Client: The target is a bacterial four helix bundle protein with this sequence: MVKQLLNYCSWRKDMFGFQKLEIYNLSKDIVKDNYRLIKKFPSEERFALVQQMSRAAVSIPSNIAEGTSRMSNKEKAHFINIAYGSLMELVCQMEISLEIGYIEQKEYDDFVKKSKNLAVKMSNFIRTIA

The starting design is an 82-residue minibinder: MSEEELLKKLKKALKKQYKDILKDLDKDERKDFKKLKKYLAKFTKDEDYFDDFLDALGSFRFNHPDAYQAVLDFVAAYFAVY

A model of the two together, with the target as the first chain:
Amino acid sequence: MVKQLLNYCSWRKDMFGFQKLEIYNLSKDIVKDNYRLIKKFPSEERFALVQQMSRAAVSIPSNIAEGTSRMSNKEKAHFINIAYGSLMELVCQMEISLEIGYIEQKEYDDFVKKSKNLAVKMSNFIRTIA
Amino acid sequence: MSEEELLKKLKKALKKQYKDILKDLDKDERKDFKKLKKYLAKFTKDEDYFDDFLDALGSFRFNHPDAYQAVLDFVAAYFAVY
């Protein structure tokens, strides 16, 4: 019974540790929006902007997941900061995409609005665990 | 080369990349990478698998941080093709 209860608790920790965090769920929305936008990019960008933006986007929630698995708050903050850097890289790539004409101003503005909200919440999360 | 021919070559290269990564992984890493790849393929065909894919990727990183970079590279390449 104790072993089975511990397995259940471990499964719930794997399922709900990072999965219940607002910053994780907001970051998944960012990945989804990025995927929808880059599908419209010309085929020439497959191994330039599309691949780079895909890497930056999926790194946000995955760094949050790794950070929350860490026991020390210093390590948690470190990985949330890496996720923040990935978010900023993606925002930069979206601005380039707007300037080149791959996305429209409305799409850019909507993406940046979500990104600013996530950035604030990541900063608040780090401050809370400091 | 036509766009169709290019995509065919890229899909073949992705299959090779997937197999090469599997060869470098241990038993538990292979199991988790295969699960992630299944949801990745389902997600690109049906957005209802989006959360399943991202959760599998996050779980892979949580369980196998040292193997994650190769898996991330594969996921990014997959999105460039599919």

Where do the two meet?

Consultant: On a largely helical surface of the target, where the positively charged Lys28, Arg36, Arg46 and Arg55 lie among Val31, Tyr35, Phe47 and Val58. The binder makes most of its contacts through its third and fourth helices. None of these binders has been made or assayed, so the structures and binding effects are all predictions. Each variant is compared with the parent sequence, meaning the best design up to that point.

Client: Binder Ala80, in helix 4, rests against target Arg46 and Phe47 and makes a backbone hydrogen bond to Arg46. What does Ala80 to Leu do?

Consultant: Computed binding goes down sharply, and the variant has no reliably predicted position on the target. The likely reason is that leucine needs more room than this close approach allows.

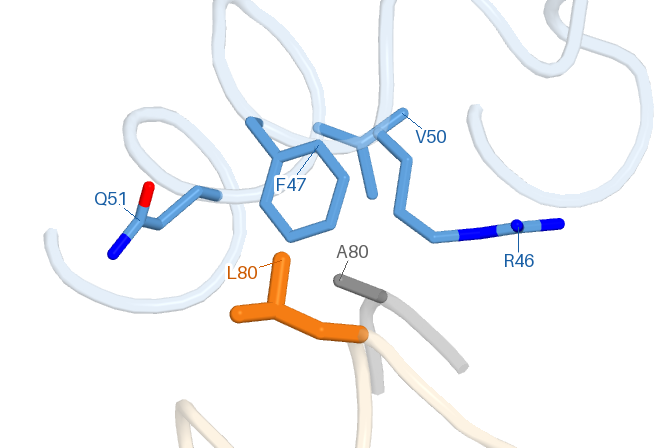
Ala80 to Leu, with the old side chain in gray, the new one in orange, and target Arg46, Phe47, Val50 and Gln51 in blue. Each close-up shows one of several predicted models, with close polar atoms joined by dashes; the text goes by what most predictions agree on, which may be fewer bonds.

Client: In helix 3, binder Asp51 forms a salt bridge with target Lys28. How does Asp51 to Lys fare?

Consultant: Computed binding goes down, and the arrangement of the complex becomes uncertain. Reversing the charge probably turns attraction to Lys28 into repulsion.

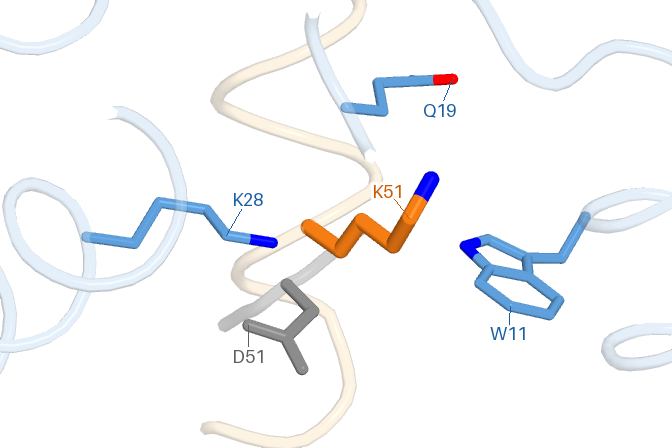
Asp51 to Lys, beside target Trp11, Gln19 and Lys28.

Client: One turn along, binder Asp55 also pairs with target Lys28, while hydrogen bonding to Tyr24 and touching Gln19. What about Asp55 to His?

Consultant: Computed binding is about the same, so the parent sequence stays. Histidine only grazes target Asp14, Phe16 and Gln19. Elsewhere, helix 3 loses some contacts while helices 1 and 2 gain some, which may even things out.

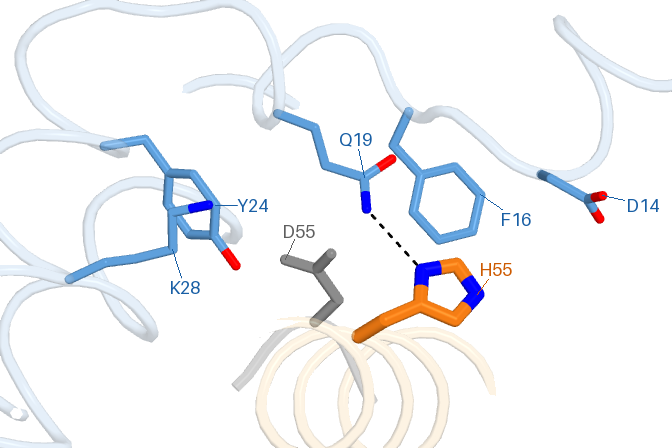
Asp55 to His, with target Asp14, Phe16, Gln19, Tyr24 and Lys28.

Client: Binder Glu3, in helix 1, makes a salt bridge with target Arg46. What happens with Glu3 to Leu?

Consultant: There is no real change in computed binding, and Glu3 is retained. Leucine gives up the charge pair and leans on target Ser43, suggesting that this salt bridge is dispensable.

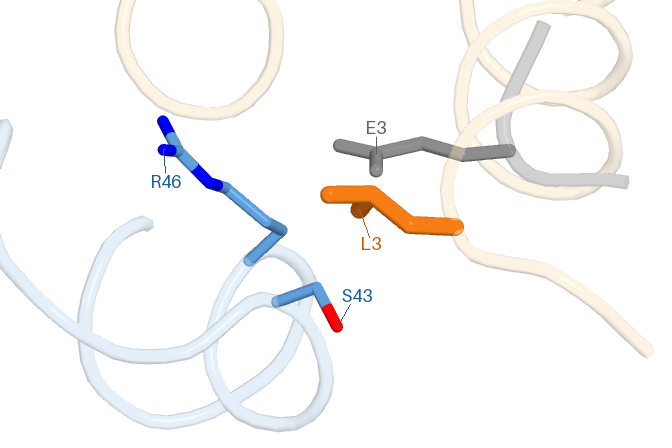
Glu3 to Leu, near target Ser43 and Arg46.

Client: Binder Leu72, in helix 4, lies against target Arg55. How about Leu72 to Asp?

Consultant: That sends computed binding far down, leaving no trustworthy model of the complex. An acid beside arginine might seem attractive, but leucine probably covers the hydrocarbon stretch of that side chain, which the short, charged aspartate would do poorly.

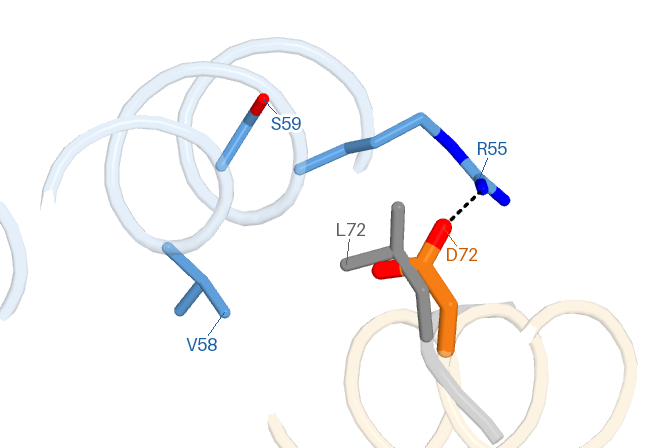
Leu72 to Asp, with target Arg55, Val58 and Ser59.

Client: And Leu72 to Trp, at that same contact with target Arg55?

Consultant: Again computed binding goes down steeply, and the binder cannot be placed with confidence. Tryptophan is hydrophobic but presumably too bulky. Together, the two variants suggest that this position needs a nonpolar side chain of moderate size.

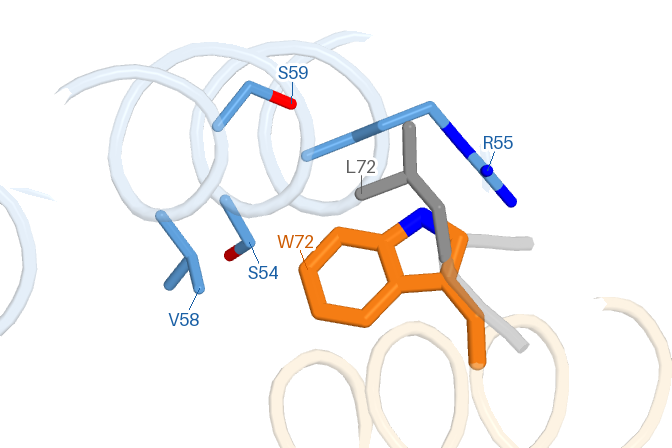
Leu72 to Trp, with target Ser54, Arg55, Val58 and Ser59.

Client: Back at binder Ala80, next to target Arg46 and Phe47, what does Ala80 to Gln give?

Consultant: Computed binding goes down, with no dependable structure to read contacts from. Since polar glutamine and nonpolar leucine both lose to alanine, size is the likeliest shared problem.

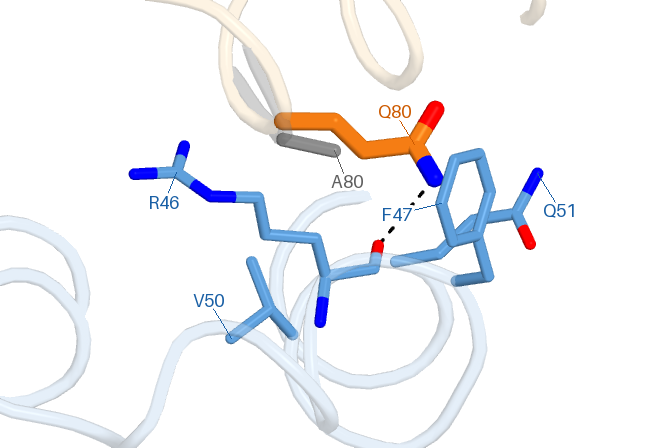
Ala80 to Gln, among target Arg46, Phe47, Val50 and Gln51.

Client: Binder Ala76, also in helix 4, touches target Arg55. What is the effect of Ala76 to Glu?

Consultant: The mutation brings computed binding down, and how the variant would sit is unclear. Glutamate could in principle pair with the arginine, but there may be too little space for it. The starting design is still the parent sequence.

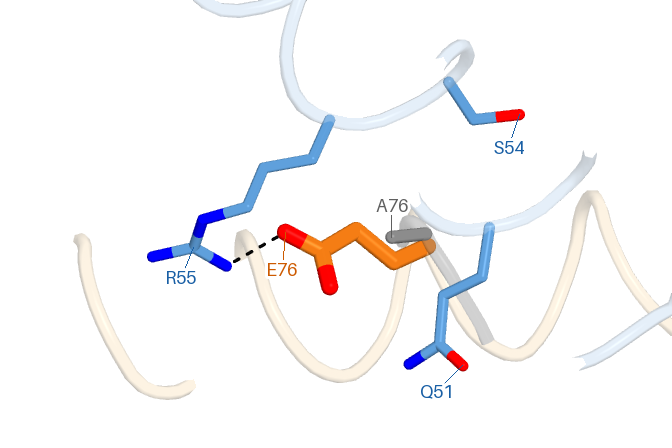
Ala76 to Glu, beside target Gln51, Ser54 and Arg55.

Client: Binder Leu57, in helix 3, contacts target Val58. What about Leu57 to Phe?

Consultant: Computed binding goes up, and this variant becomes the parent sequence. Phenylalanine keeps the contact with target Val58 and also reaches Ser62. Its broad ring probably covers this stretch of helix more fully than leucine does.

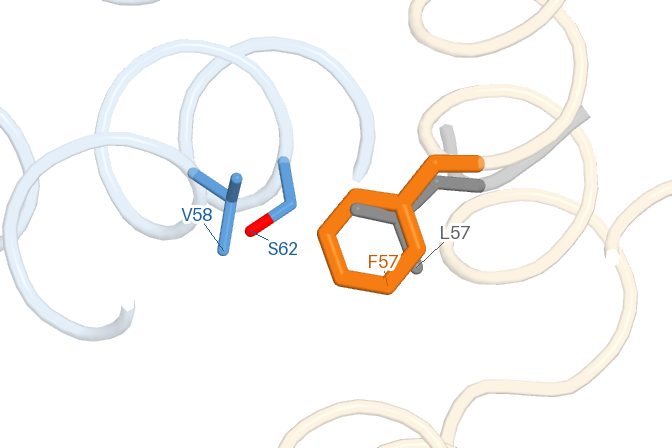
Leu57 to Phe, with target Val58 and Ser62.

Client: Next door, binder Gly58 has only glancing contact with target Phe18, Tyr24 and Ala65. How does Gly58 to Val compare?

Consultant: Computed binding goes up by a large margin, so the mutation joins Phe57 in the parent sequence. Valine nestles against target Phe18 and Ala65, plausibly filling a hydrophobic gap, and replacing a flexible glycine may also steady helix 3.

Contacts shift elsewhere too. Helix 1 gains packing against target Ser43 and Arg46, while the salt bridges from binder Glu3 to target Arg46 and from binder Asp51 to target Lys32 disappear, as does a backbone hydrogen bond from binder Leu54 to target Tyr24.

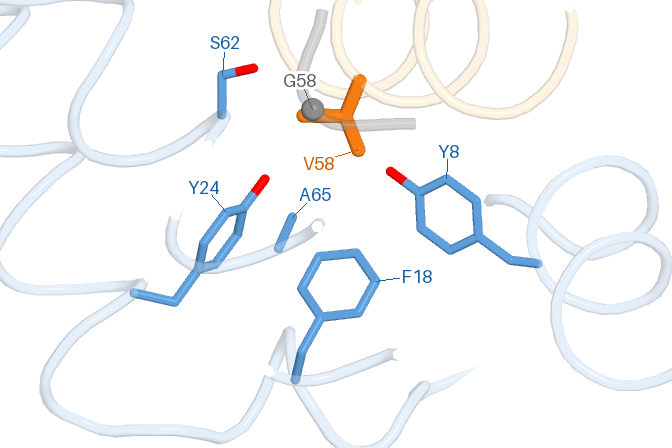
Gly58 to Val, with target Tyr8, Phe18, Tyr24, Ser62 and Ala65.

Client: Binder Phe79, in helix 4, now touches target Tyr35, Ser54 and Val58. What does Phe79 to Leu do?

Consultant: With leucine, computed binding goes up, and the mutation is carried forward. Leu79 keeps only the Tyr35 contact, but binder Ala77 and Val81 now meet target Phe47. The smaller side chain may let the end of helix 4 settle more snugly.

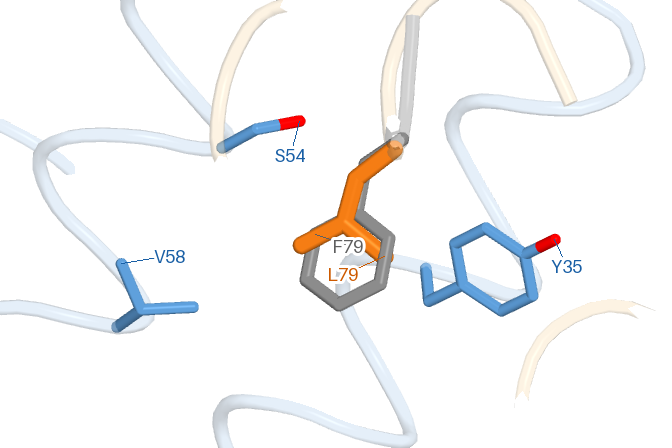
Phe79 to Leu, near target Tyr35, Ser54 and Val58.

Client: Tyr82, in the binder's terminal loop, makes backbone hydrogen bonds to target Tyr35 and Lys39. What follows from Tyr82 to His?

Consultant: Computed binding holds roughly level, so tyrosine stays. The bond to Tyr35 survives and the one to Lys39 is lost. A residue that interacts through its backbone may depend little on its side chain.

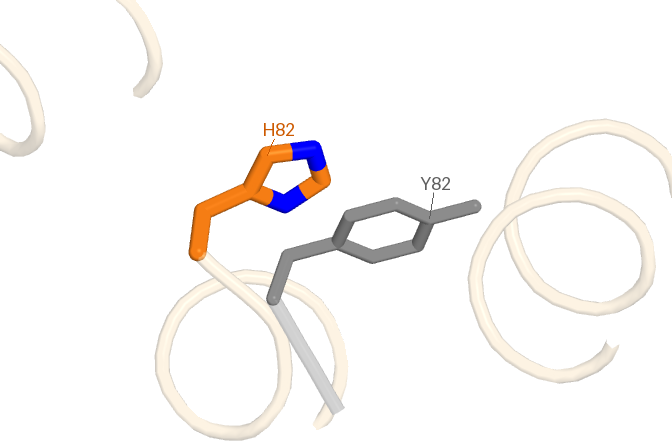
Tyr82 to His, with no target residue near enough to be drawn.

Client: Binder Phe62, in helix 3, lies across target Ala65, Glu66 and Ser69. How about Phe62 to Asn?

Consultant: Computed binding hardly moves, and the parent sequence is kept. Asparagine makes no lasting contact with the target, and binder Tyr82 loses its bond to target Lys39. The contacts do not explain why these losses are tolerated.

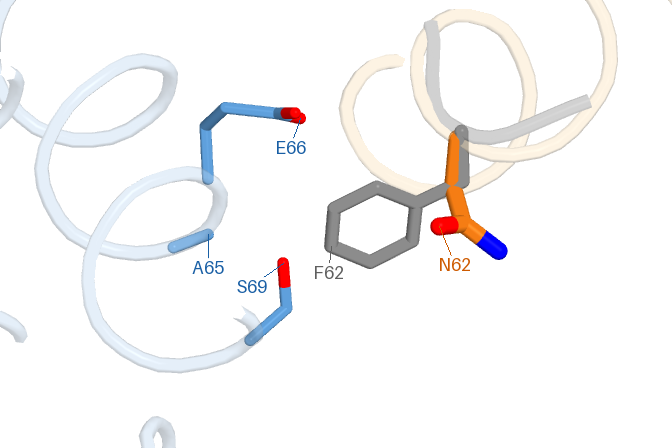
Phe62 to Asn, with target Ala65, Glu66 and Ser69.

Client: In the same helix, binder Leu54 sits against target Tyr24, Lys28 and Pro61. What happens with Leu54 to Arg?

Consultant: Here computed binding goes down. Arginine touches and hydrogen bonds to Tyr24 but loses Lys28 and Pro61, and new contacts from binder Phe57 and Val75 do not make up for it. Poorer hydrophobic packing and a positive charge near target Lys28 are the likely costs.

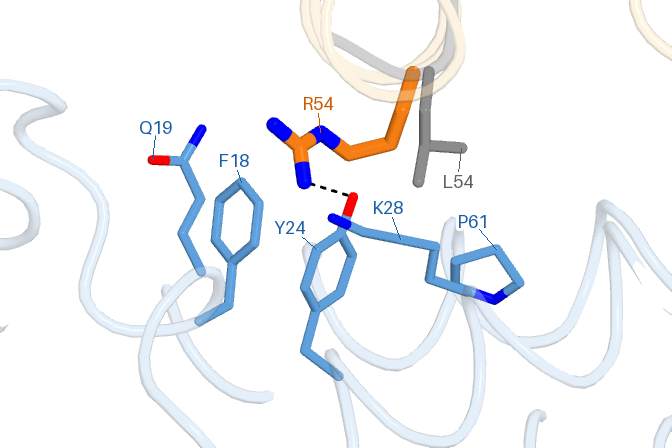
Leu54 to Arg, among target Phe18, Gln19, Tyr24, Lys28 and Pro61.

Client: And Leu54 to Tyr, facing the same target residues?

Consultant: This leaves computed binding essentially unchanged, so leucine remains. Tyrosine preserves the packing on Tyr24, Lys28 and Pro61, reaches target Ser62, and hydrogen bonds to the backbone of target Val58 and Ser62. Set beside arginine, it suggests that an uncharged side chain that keeps the packing is what counts, since the added bonds bring no predicted gain.

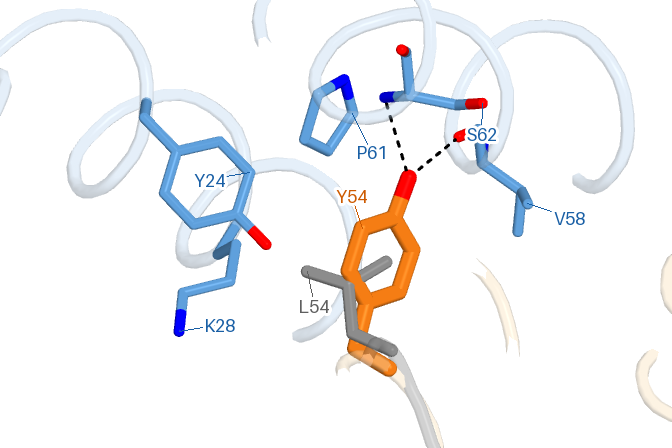
Leu54 to Tyr, with target Tyr24, Lys28, Val58, Pro61 and Ser62.

Client: Binder Ala76 now contacts both Ser54 and Arg55 of the target. What does Ala76 to Leu give?

Consultant: Computed binding goes a long way down. Leucine touches the same residues, but binder Leu6, Thr44 and Leu54 lose contacts, while binder Asp55 and Val58 gain some. The extra bulk may push the binder out of its seating, and a shortage of space would fit the glutamate result too.

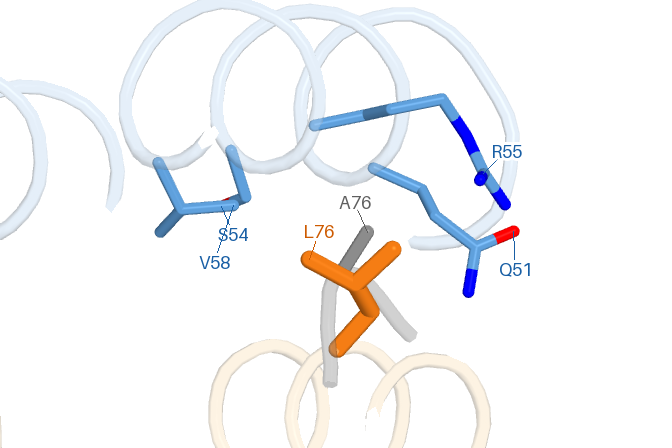
Ala76 to Leu, beside target Gln51, Ser54, Arg55 and Val58.

Client: Returning to binder Phe62, over target Ala65, Glu66 and Ser69, what about Phe62 to Leu?

Consultant: Computed binding stays about where it is, and the mutation is not adopted. Leucine touches only Glu66, while binder Phe57 and Arg61 gain packing around target Ser62. As with asparagine, the aromatic ring appears optional.

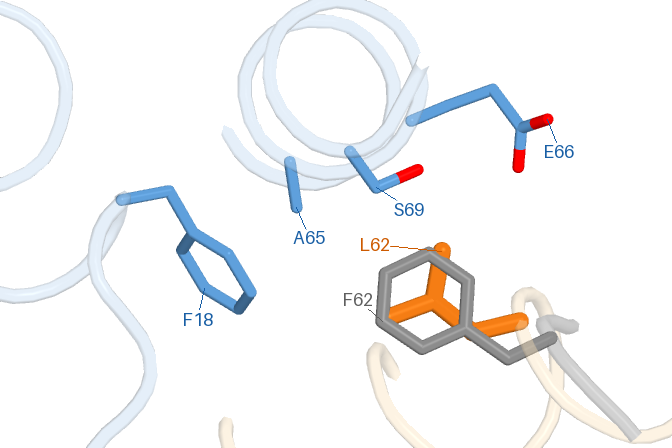
Phe62 to Leu, with target Phe18, Ala65, Glu66 and Ser69.

Client: In the current parent sequence, the binder's Val58 rests on target Ala65. How does Val58 to Ile fare?

Consultant: It makes little difference to computed binding, so valine is kept. Isoleucine reaches target Phe18 and Tyr24 as well as Ala65, but valine apparently already supplies most of the benefit of a side chain here.

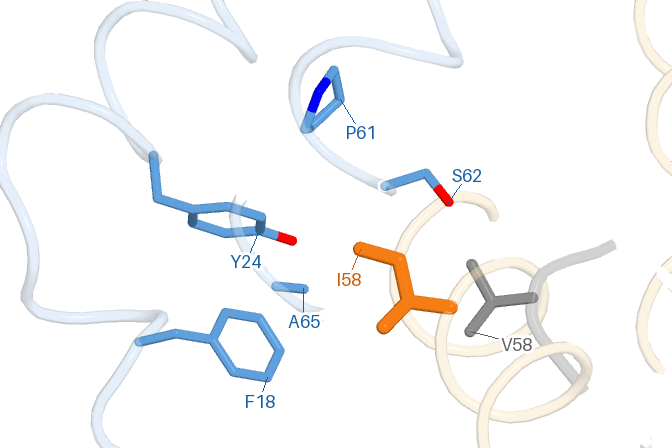
Binder Val58 to Ile, with target Phe18, Tyr24, Pro61, Ser62 and Ala65.

Client: Which design ranks highest overall?

Consultant: The one combining Leu57 to Phe, Gly58 to Val and Phe79 to Leu. Its computed binding is far above that of the starting design, and its interface is predicted with confidence.

Its sequence is: MSEEELLKKLKKALKKQYKDILKDLDKDERKDFKKLKKYLAKFTKDEDYFDDFLDAFVSFRFNHPDAYQAVLDFVAAYLAVY

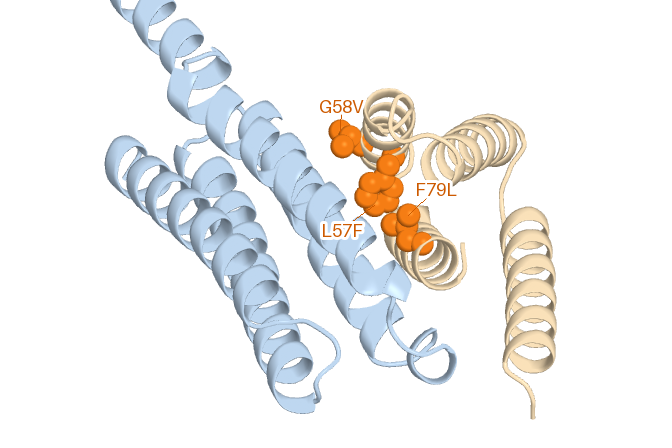
The whole final complex, with the target in pale blue, the binder in pale orange, and the side chains that differ from the start as orange spheres.

Client: So what does this target want from a binder?

Consultant: Along helix 3, the predictions favor hydrophobic coverage: leucine or tyrosine at binder position 54 against target Tyr24, Lys28 and Pro61, phenylalanine at 57 against target Val58, and valine or isoleucine at 58 against target Ala65. They also favor keeping binder Asp51 opposite target Lys28.

Along helix 4, they favor a close fit: alanine at 76 against target Ser54 and Arg55, alanine at 80 against target Arg46, leucine at 72 on target Arg55, and leucine at 79 on target Tyr35. Binder positions 3, 55, 62 and 82 tolerate the mutations tried. Binder Glu47, Arg61 and Asp73 form modelled salt bridges with target Arg36, Glu66 and Arg55, respectively, though no variant tests their importance.

The predictions argue against larger side chains at binder positions 76 and 80, aspartate or tryptophan at 72, glycine at 58, and positive charge at 51 or 54, close to target Lys28.